# Mutating an antibody Fv against SdhE

The site on SdhE, an FAD assembly factor from Pseudomonadota, poses a mixed chemical problem. Its helices and loops set hydrophobic side chains among acids, bases and histidines, so a binder has to cover nonpolar surface without stranding a charge. All structures and outcomes here come from computation, not from measurement.

Target sequence: MSEPSQSRFKRLLFRAHHMGSNENDILFGRFAARRLSSFTPEQLDRFELLLGQTDSDLFDWVTGKSPVPAEFDHDVMAMIRTFVQTEASVP

Starting Fv: VH: EVQLVQSGAEVKKPGASVKVSCKASGYNFTVNVIHWVRQAPGQGLEWIGYILAVLGIRTYRRKFQGRVTMTADTSTSTVYMELSSLRSEDTAVYYCARGNDEVKHYGNFHYWGQGTLVTVSS VL: DVQVTQSPSSLSASVGDRVTITCRSSQSLDDEDGFSSLSWYLHKPGKAPQLLIYEVSNRASGVPDRFSGSGSGTDFTLTISSLQPEDFATYYCQQYSYDLVTFGQGTKVEIK

Predicted starting complex, target first:
Amino acid sequence: MSEPSQSRFKRLLFRAHHMGSNENDILFGRFAARRLSSFTPEQLDRFELLLGQTDSDLFDWVTGKSPVPAEFDHDVMAMIRTFVQTEASVP
Amino acid sequence: EVQLVQSGAEVKKPGASVKVSCKASGYNFTVNVIHWVRQAPGQGLEWIGYILAVLGIRTYRRKFQGRVTMTADTSTSTVYMELSSLRSEDTAVYYCARGNDEVKHYGNFHYWGQGTLVTVSS
Amino acid sequence: DVQVTQSPSSLSASVGDRVTITCRSSQSLDDEDGFSSLSWYLHKPGKAPQLLIYEVSNRASGVPDRFSGSGSGTDFTLTISSLQPEDFATYYCQQYSYDLVTFGQGTKVEIK
């Protein structure tokens, strides 16, 4: 069941900044700070499920080192991969 | 074993720039984050910012925005911090630092370079 | 930005003394899981800083057990249970929040 939208937003933003590896905290934290406020509830669900994956798997998928599994090959993954390629380094 | 080795001391005039290097060994430099911290004489530690080389991601403390640039050279496992428009108050020892793999949250600096003294004087 | 303030700025003590240094943050540092990104460093002239305590209370590798950390929310403490000659140094607390880092002003521990 979803919690109130603002409480969920704050929780997911925090999780994205505190994932466990330095690089993922930075990457996913920056992505969430710029995009998460515009997500639908369904996109939040997909994002939350991604945050539950291992740090190494996530990093390899979003940087292109490994193919994205079919179960995660969705719009949110595509947004993150585009962000990595085009916006991650922009302040 | 993780090591961070910095370039040697520099003497600069006001208005010039300085570029300090930090060469990493003993880990995969490109996937880790290097932070820069300085200490002016008689002052405390001051965080400058970080670079994540593999993604080209940089963050600078607001007071340094516009004067600091961090870059990396993956072929030599080296990061650089360049500070421009130098003033006397930029006289400090500059350190590069990083966390380790033991800790889930970053911001803990387990490994430090030896420090680089930058002196800004007329 | 989150700021951290140490107290005292300096103190004089003798070998064997118990030393307590406090760090106060401008905002709570607690995460959802009750962890706080608050660390303590030792710094001697001519040497790089040395991490002592991370995430409030965890000693870094090789740090003697006379060093302990505690606290939560906005108030944190470093304790040296029995000061040794090598412990005369300047101590810094350091916070991390949302990829930004702030150091305290430092506490100089001097021999009496």
């Amino acid at each position: 069941m979803s919690e109130p939208s603002q409480s969920r937003f704050k929780r997911l933003l925090f999780r994205a900044h505190h994932m466990g590896s330095n690089e993922n905290d930075i990457l996913f934290g920056r992505f969430a700070a710029r995009r998460l406020s515009s997500f639908t509830p369904e996109q939040l669900d997909r994002f939350e499920l991604l945050l539950g994956q291992t740090d190494s798997d996530l990093f390899d998928w979003v940087t292109g080192k490994s193919p994205v599994p079919a179960e995660f090959d969705h719009d949110v993954m595509a947004m993150i991969r585009t962000f990595v390629q085009t916006e991650a380094s922009v302040p | 074993e993780v090591q961070l080795v910095q370039s040697g001391a520099e003497v600069k005039k006001p208005g010039a720039s300085v570029k300090v290097s930090c060469k990493a060994s003993g880990y995969n430099f490109t996937v880790n984050v290097i932070h820069w911290v300085r200490q002016a004489p008689g002052q405390g530690l001051e965080w400058i910012g970080y670079i994540l080389a593999v993604l080209g991601i940089r963050t600078y403390r607001r007071k340094f925005q516009g004067r600091v640039t961090m870059t990396a050279d993956t072929s030599t496992s080296t990061v650089y911090m360049e500070l421009s428009s130098l003033r006397s108050e930029d006289t400090a020892v500059y350190y590069c630092a990083r966390g380790n793999d033991e800790v889930k949250h970053y911001g803990n600096f387990h490994y430090w370079g030896q420090g680089t003294l930058v002196t800004v004087s007329s | 930005d989150v700021q951290v303030t140490q107290s005292p700025s300096s103190l004089s003590a003798s070998v064997g003394d118990r030393v307590t240094i406090t760090c106060r943050s401008s905002q709570s540092l607690d995460d959802e899981d009750g962890f706080s990104s608050l660390s303590w460093y030792l710094h001697k002239p001519g040497k790089a800083p040395q991490l002592l305590i991370y995430e409030v209370s965890n000693r870094a590798s090789g740090v003697p057990d006379r060093f302990s950390g505690s606290g939560s929310g906005t108030d944190f403490t470093l304790t040296i249970s029995s000061l040794q000659p090598e412990d005369f140094a300047t101590y810094y607390c350091q916070q991390y929040s949302y990829d930004l880092v702030t150091f305290g002003q430092g506490t100089k521990v001097e021999i009496k």

Numbering runs sequentially along each chain. At the start, heavy-chain CDR-H2 lies against target Glu23, Ile26, Leu27, Arg30 and Ala88, while the light chain meets target Arg11, Phe14 and His17. Each mutant is built on, and compared with, the best design so far, called the template.

## Heavy-chain Val31Lys, light-chain Asp33Tyr/Gly34Asp

One would expect this mutant to bind more tightly than the starting template. Heavy-chain Val31 only grazes target Glu23, whereas lysine forms a salt bridge with it. Light-chain Tyr33 packs against target Phe14, where aspartate has no steady partner, and light-chain Asp34 remains peripheral. Charge pairing and aromatic packing plausibly both help, though the pose also shifts. All three mutations carry forward.

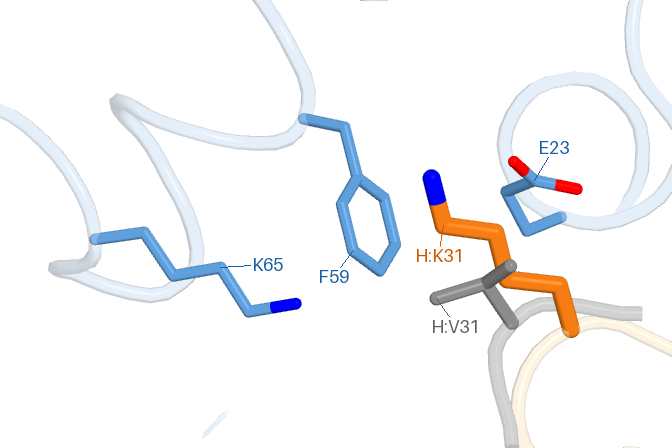
Heavy-chain Val31Lys, old side chain gray and new orange, with target Glu23, Phe59 and Lys65 in blue. Only one of the repeated predictions is pictured each time, with dashes for its possible hydrogen bonds; the discussion ignores those that don't recur across predictions.

## Heavy-chain Gly56Asn, light-chain Phe35Tyr

These mutations make a predicted equivalent binder, and the template stays. Light-chain Tyr35 keeps the ring contact with target His18 and adds His17. Heavy-chain position 56 trades a faint contact with target Ala88's neighbor Ser89 for one with Ala88 itself.

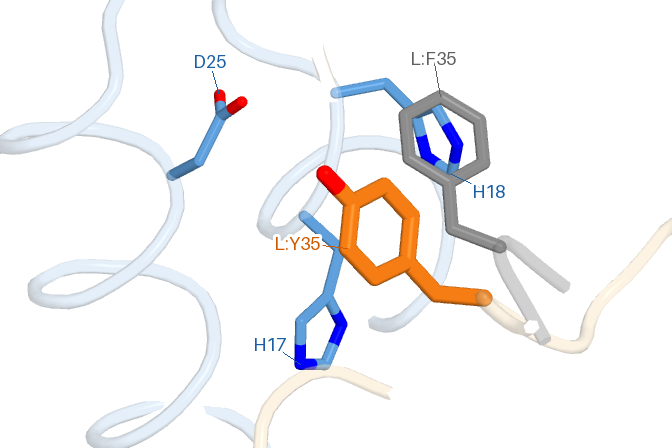
Light-chain Phe35Tyr near target His17, His18 and Asp25, with the old binder overlaid on the new pose.

## Heavy-chain Leu52Phe, light-chain Asp34Glu/Phe35Met

For this mutant, modelled association is strongly disfavored. Heavy-chain Phe52 adds target Phe59 to leucine's contacts, light-chain Met35 spreads from target His18 to Leu13, Phe14 and His17, and light-chain Glu34 stays marginal. However, the pose shifts, and heavy-chain Lys31 leaves target Glu23 for Asp60. The extra contacts may come at the cost of a poorer overall fit.

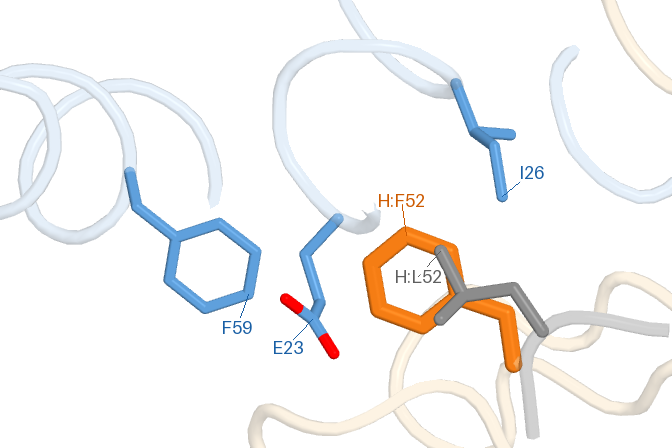
Heavy-chain Leu52Phe with target Glu23, Ile26 and Phe59.

## Heavy-chain Arg58Trp/Tyr106His

This pair leaves predicted affinity about unchanged and is not kept. Like arginine, heavy-chain Trp58 touches target Pro91 and hydrogen-bonds to target Arg30 through its backbone, which may explain the tolerance. In CDR-H3, His106 settles against target Ile26, replacing tyrosine's glancing contacts, while heavy-chain Ile57 loses that residue.

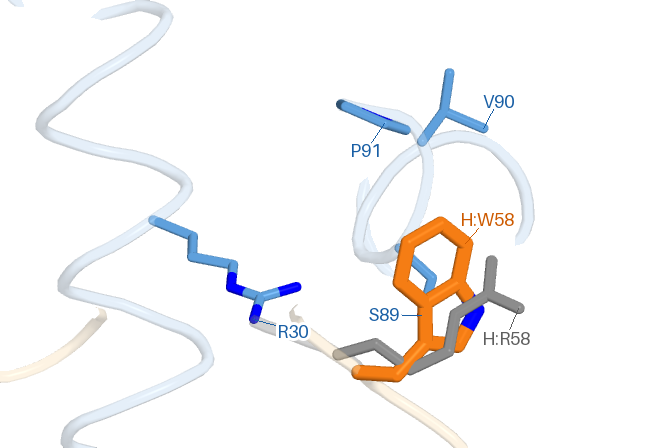
Heavy-chain Arg58Trp with target Arg30, Ser89 and Pro91.

## Heavy-chain Lys31Val, light-chain Tyr33Leu

Once these mutations are made, the computed interaction is undermined. Restoring heavy-chain valine removes the salt bridge to target Glu23, and light-chain Leu33 meets target Leu13 instead of Phe14. This supports the value of the earlier gains without separating them.

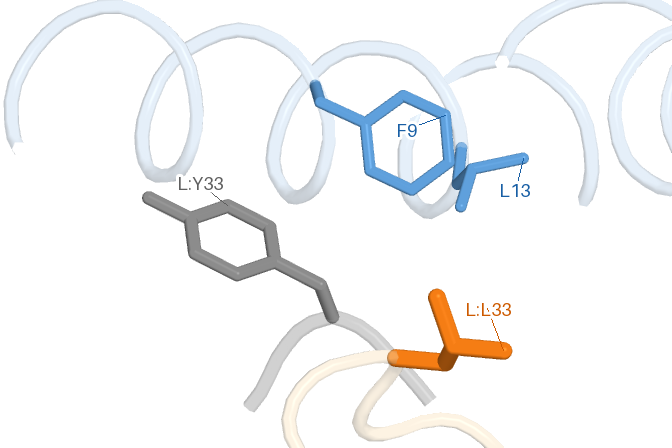
Light-chain Tyr33Leu near target Phe9 and Leu13, with the old binder overlaid on the new pose.

## Heavy-chain Ile57Leu, light-chain Tyr33Lys

One would expect weaker binding from this mutant. Heavy-chain Ile57 rests against target Ile26, Leu27, Arg30 and Ala88, of which the differently branched leucine retains Ile26 and Ala88. Light-chain Lys33 gives up target Phe14, and the heavy-chain Lys31 salt bridge also disappears, so several losses could contribute.

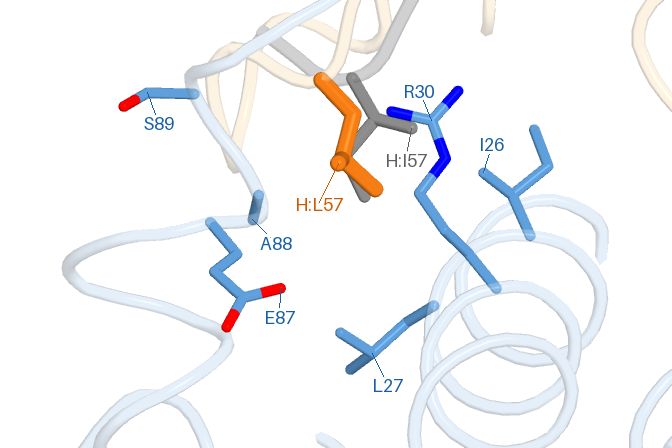
Heavy-chain Ile57Leu with target Ile26, Leu27, Arg30 and Ala88.

## Heavy-chain Ile57Leu/Lys104Tyr/Tyr106Ala

Relative to the template, this mutant is a poorer predicted binder. Heavy-chain Leu57 now holds only target Ile26. In CDR-H3, position 104 moves from target Gly20 to Asp25, and Ala106 loses tyrosine's loose contacts. Both leucine mutants shed target Leu27 and Arg30, suggesting that shape matters alongside hydrophobicity.

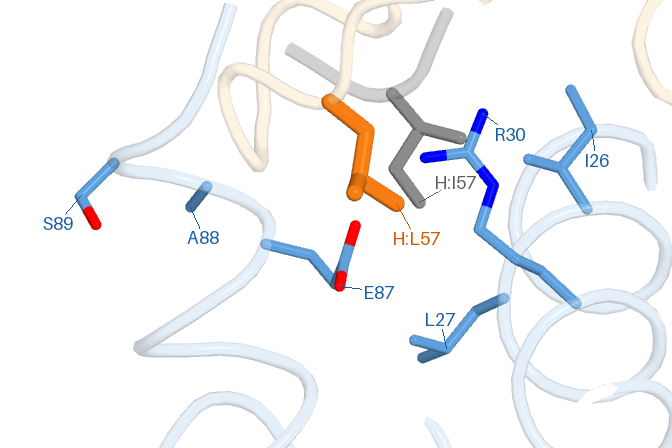
Heavy-chain Ile57Leu among target Ile26, Leu27, Arg30 and Ala88.

## Heavy-chain Leu52Lys/Gly56Thr

Predicted association is strongly disfavored with this pair. No reliable pose emerges, so any explanation rests on the template, where heavy-chain Leu52 covers target Glu23 and Ile26. Lysine might bury its charge against that isoleucine, and threonine might strain the loop at the former glycine.

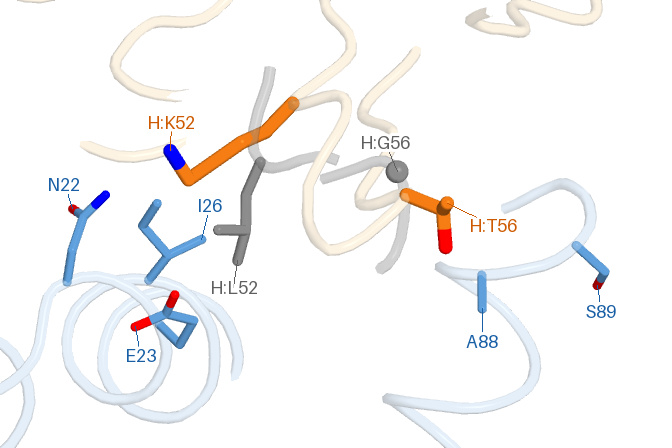
Heavy-chain Leu52Lys/Gly56Thr with target Glu23, Ile26, Ala88 and Ser89.

## Heavy-chain Val33Ile/Arg58Tyr

These mutations lower computed affinity. Heavy-chain Ile33 sits more firmly on target Asn22 and Ile26 than valine does. Heavy-chain Tyr58 keeps the backbone bond to target Arg30 but loses arginine's hydrogen bond to Ser89 and its packing against Pro91. Rearrangement along the target's tail may outweigh the gain.

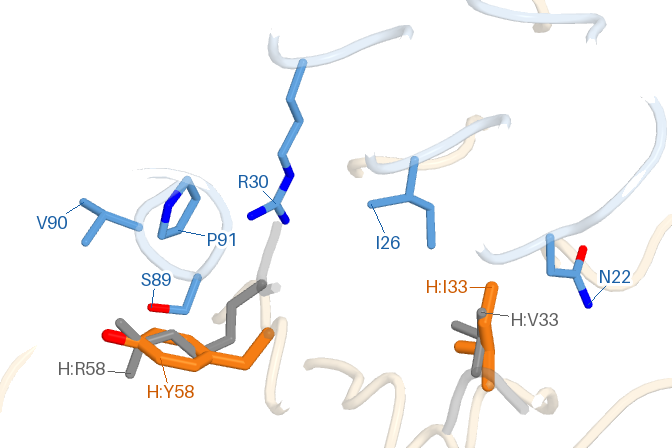
Heavy-chain Val33Ile/Arg58Tyr with target Asn22, Ile26, Arg30, Ser89 and Pro91.

## Heavy-chain Tyr50Val/Ile57Phe

With this pair in place, the modelled interaction is severely undermined. Both original side chains contact target Ile26, and the mutant cannot be placed with confidence. Shrinking one while enlarging the other plausibly spoils the fit of CDR-H2 to the helix.

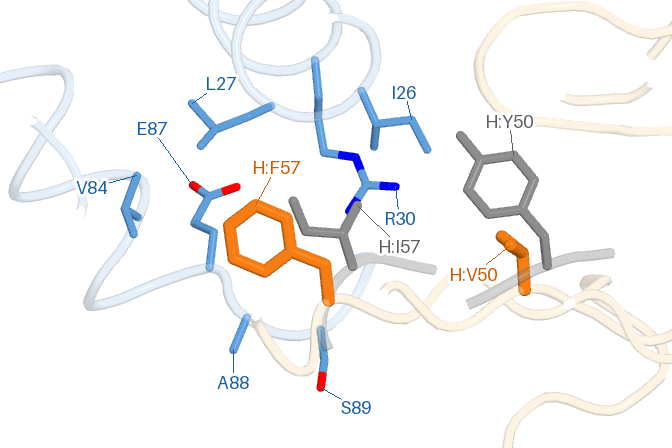
Heavy-chain Tyr50Val/Ile57Phe with target Ile26, Leu27, Arg30 and Ala88.

## Heavy-chain Lys31Ile/Ile57Met

One would expect this mutant to bind about as tightly as the template, which is retained. Heavy-chain Ile31 lacks the salt bridge but still packs against target Glu23 and gains a backbone hydrogen bond to Asn22. Flexible heavy-chain Met57 keeps target Ile26 and Leu27 while releasing Arg30 and Ala88. In this combination, the salt bridge appears dispensable.

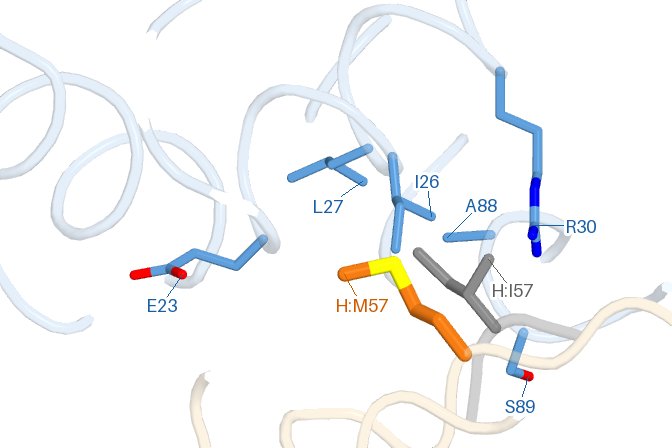
Heavy-chain Ile57Met with target Ile26, Leu27, Arg30 and Ala88.

## Heavy-chain Val54Trp/Ile57Glu, light-chain Phe35Thr

These mutations make a far poorer predicted binder, with no dependable pose. Glutamate brings charge to a position facing target Ile26 and Leu27, threonine removes the ring beside target His18, and tryptophan adds bulk where valine has no steady contact. Any of these could be responsible.

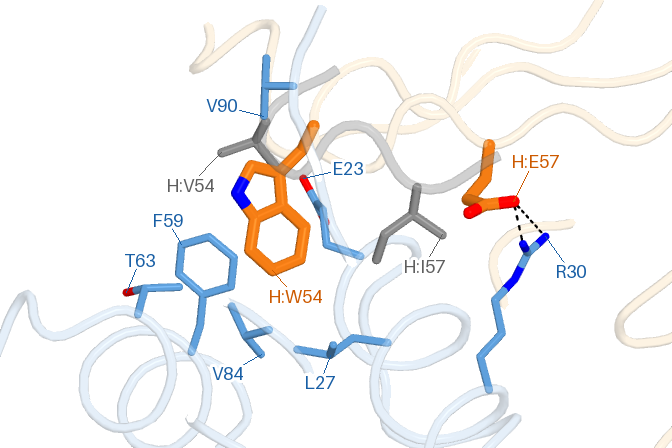
Heavy-chain Val54Trp/Ile57Glu with target Glu23, Leu27, Arg30 and Phe59.

## Heavy-chain Gly56Asn, light-chain Ser97Asp

For this mutant, computed association is favored, and it becomes the template. Heavy-chain Asn56 loses glycine's faint touch on target Ser89, and light-chain position 97 in CDR-L3 has no steady contact before or after. Elsewhere, heavy-chain Val33 gains target Ile26 and light-chain Tyr98 gains target Leu13. Direct contacts do not explain the gain, which may reflect loop positioning.

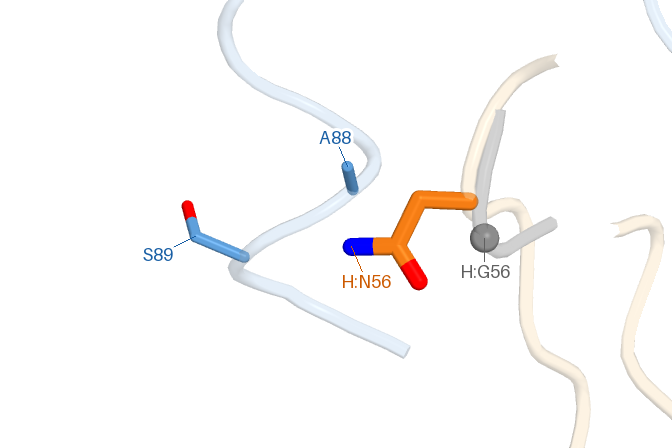
Heavy-chain Gly56Asn with target Ala88 and Ser89.

## Heavy-chain Lys31Arg, light-chain Phe35Arg/Tyr98Ile

This set sharply lowers predicted affinity. Despite its charge, heavy-chain Arg31 loses the salt bridge to target Glu23 and the backbone bond to Asn22. Light-chain Arg35 only skims target Phe14 and His18, which phenylalanine covers, and light-chain Ile98 keeps target His17 but loses Leu13. Contacts thus thin on both chains at once.

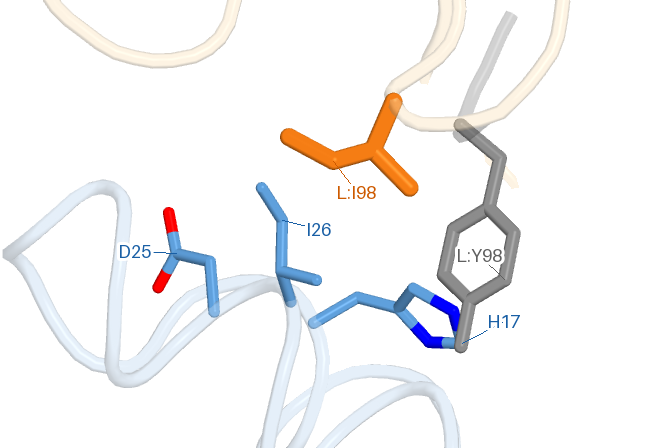
Light-chain Tyr98Ile near target His17, Asp25 and Ile26, with the old binder overlaid on the new pose.

## Heavy-chain Ile57His/Arg58Ala

Once this pair is introduced, the predicted interaction is greatly weakened, and the pose is uncertain. Histidine puts a polar ring where isoleucine meets target Ile26 and Leu27, a plausible mismatch. Alanine could in principle keep the backbone bond to target Arg30, but its effect is not isolated.

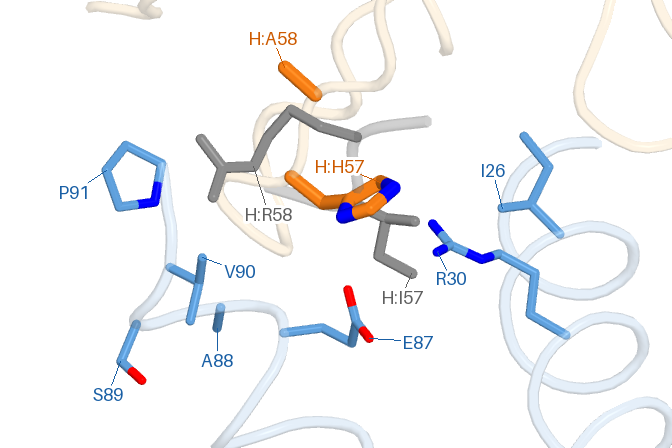
Heavy-chain Ile57His/Arg58Ala with target Ile26, Arg30, Ser89 and Pro91.

## Heavy-chain Val33Met, light-chain Tyr33Ile

One would expect this mutant to bind more weakly. Light-chain Tyr33 spans target Lys10, Arg11 and Phe14, whereas isoleucine reaches only Leu13. Heavy-chain Met33 adds target Asn22 to Ile26, but CDR-H2 loses packing against target Ile26 and Leu27 and its backbone bond to Arg30. Either the missing ring or the longer methionine could be at fault.

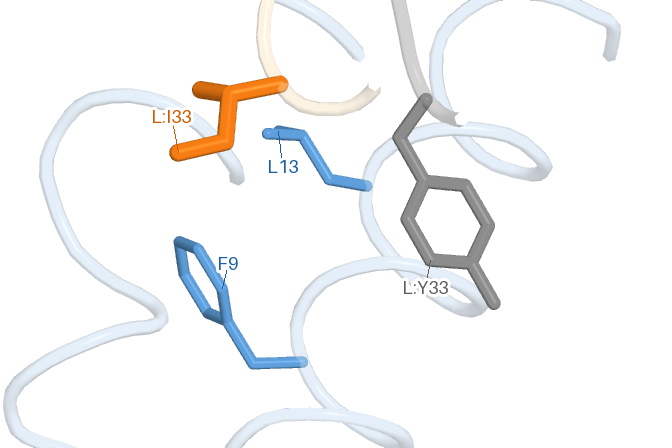
Light-chain Tyr33Ile near target Phe9 and Leu13, with the old binder overlaid on the new pose.

## Heavy-chain Arg58Gly, light-chain Tyr98Val

Relative to the template, this is a poorer modelled binder. Heavy-chain Gly58 loses the backbone bond to target Arg30, and neighboring Ile57 leaves target Ile26 and Leu27, perhaps because glycine loosens the loop. Light-chain Val98 keeps target His17 but no longer reaches Leu13.

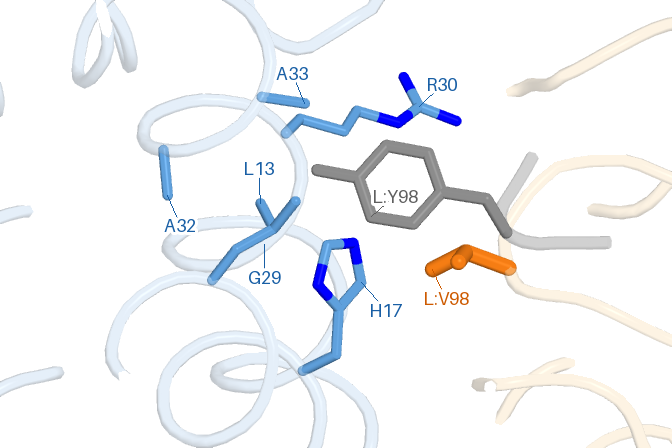
Light-chain Tyr98Val with target Leu13, His17 and Arg30.

## Heavy-chain Val33Pro, light-chain Phe35Tyr

Predicted association is favored over the template, and both mutations are kept. Heavy-chain Pro33 retains target Ile26 and adds Asn22, possibly while stiffening CDR-H1. Light-chain Tyr35 keeps target His18 but drops Phe14. Its earlier appearance in a neutral mutant hints that proline contributes, though the backgrounds differ and neither mutation is tested alone.

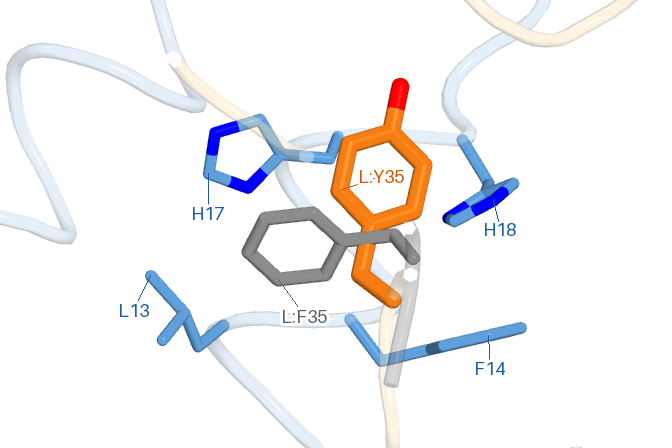
Light-chain Phe35Tyr with target Leu13, Phe14, His17 and His18.

## The resulting design

The best design carries heavy-chain Val31Lys/Val33Pro/Gly56Asn and light-chain Asp33Tyr/Gly34Asp/Phe35Tyr/Ser97Asp. It is predicted to bind far better than the start, with a confidently modelled interface.

Final Fv: VH: EVQLVQSGAEVKKPGASVKVSCKASGYNFTKNPIHWVRQAPGQGLEWIGYILAVLNIRTYRRKFQGRVTMTADTSTSTVYMELSSLRSEDTAVYYCARGNDEVKHYGNFHYWGQGTLVTVSS VL: DVQVTQSPSSLSASVGDRVTITCRSSQSLDDEYDYSSLSWYLHKPGKAPQLLIYEVSNRASGVPDRFSGSGSGTDFTLTISSLQPEDFATYYCQQYDYDLVTFGQGTKVEIK

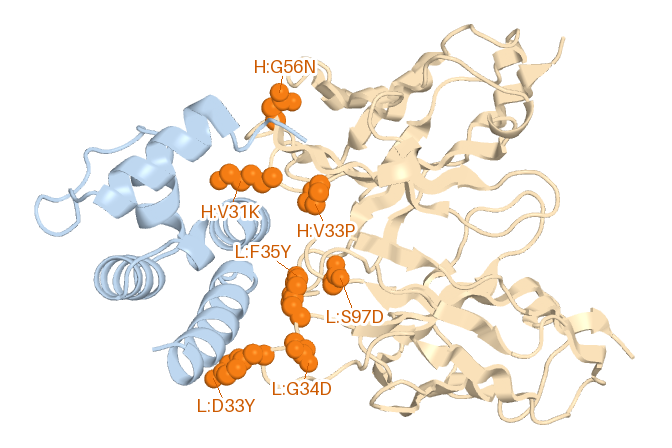
The final complex, target pale blue and binder pale orange, with side chains that differ from the start as orange spheres.

## What SdhE wants from a binder

The predictions favor a closely fitted, largely nonpolar CDR-H2 over target Ile26 and Leu27, built from heavy-chain Tyr50, Leu52, Leu55 and Ile57. Methionine is tolerated at heavy-chain 57 in one combination. Heavy-chain Arg58 and Thr59 hydrogen-bond to target Arg30, and tryptophan can stand in at 58, although mutants with tyrosine, alanine or glycine there fare worse.

Beside target Asn22 and Glu23, they favor compact proline at heavy-chain 33 and close packing at heavy-chain 31, where lysine adds a salt bridge and isoleucine is tolerated. On the light chain they favor aromatic rings: Tyr33 against target Lys10, Arg11 and Phe14, Tyr35 against target His18, and Tyr98 against target His17.

Because every mutant combines changes, these preferences remain inferences. On that footing, the predictions argue against removing the light-chain rings, placing charged or aromatic side chains at heavy-chain 52 or 57, and assuming that conservative swaps such as heavy-chain Ile57Leu or Lys31Arg are harmless.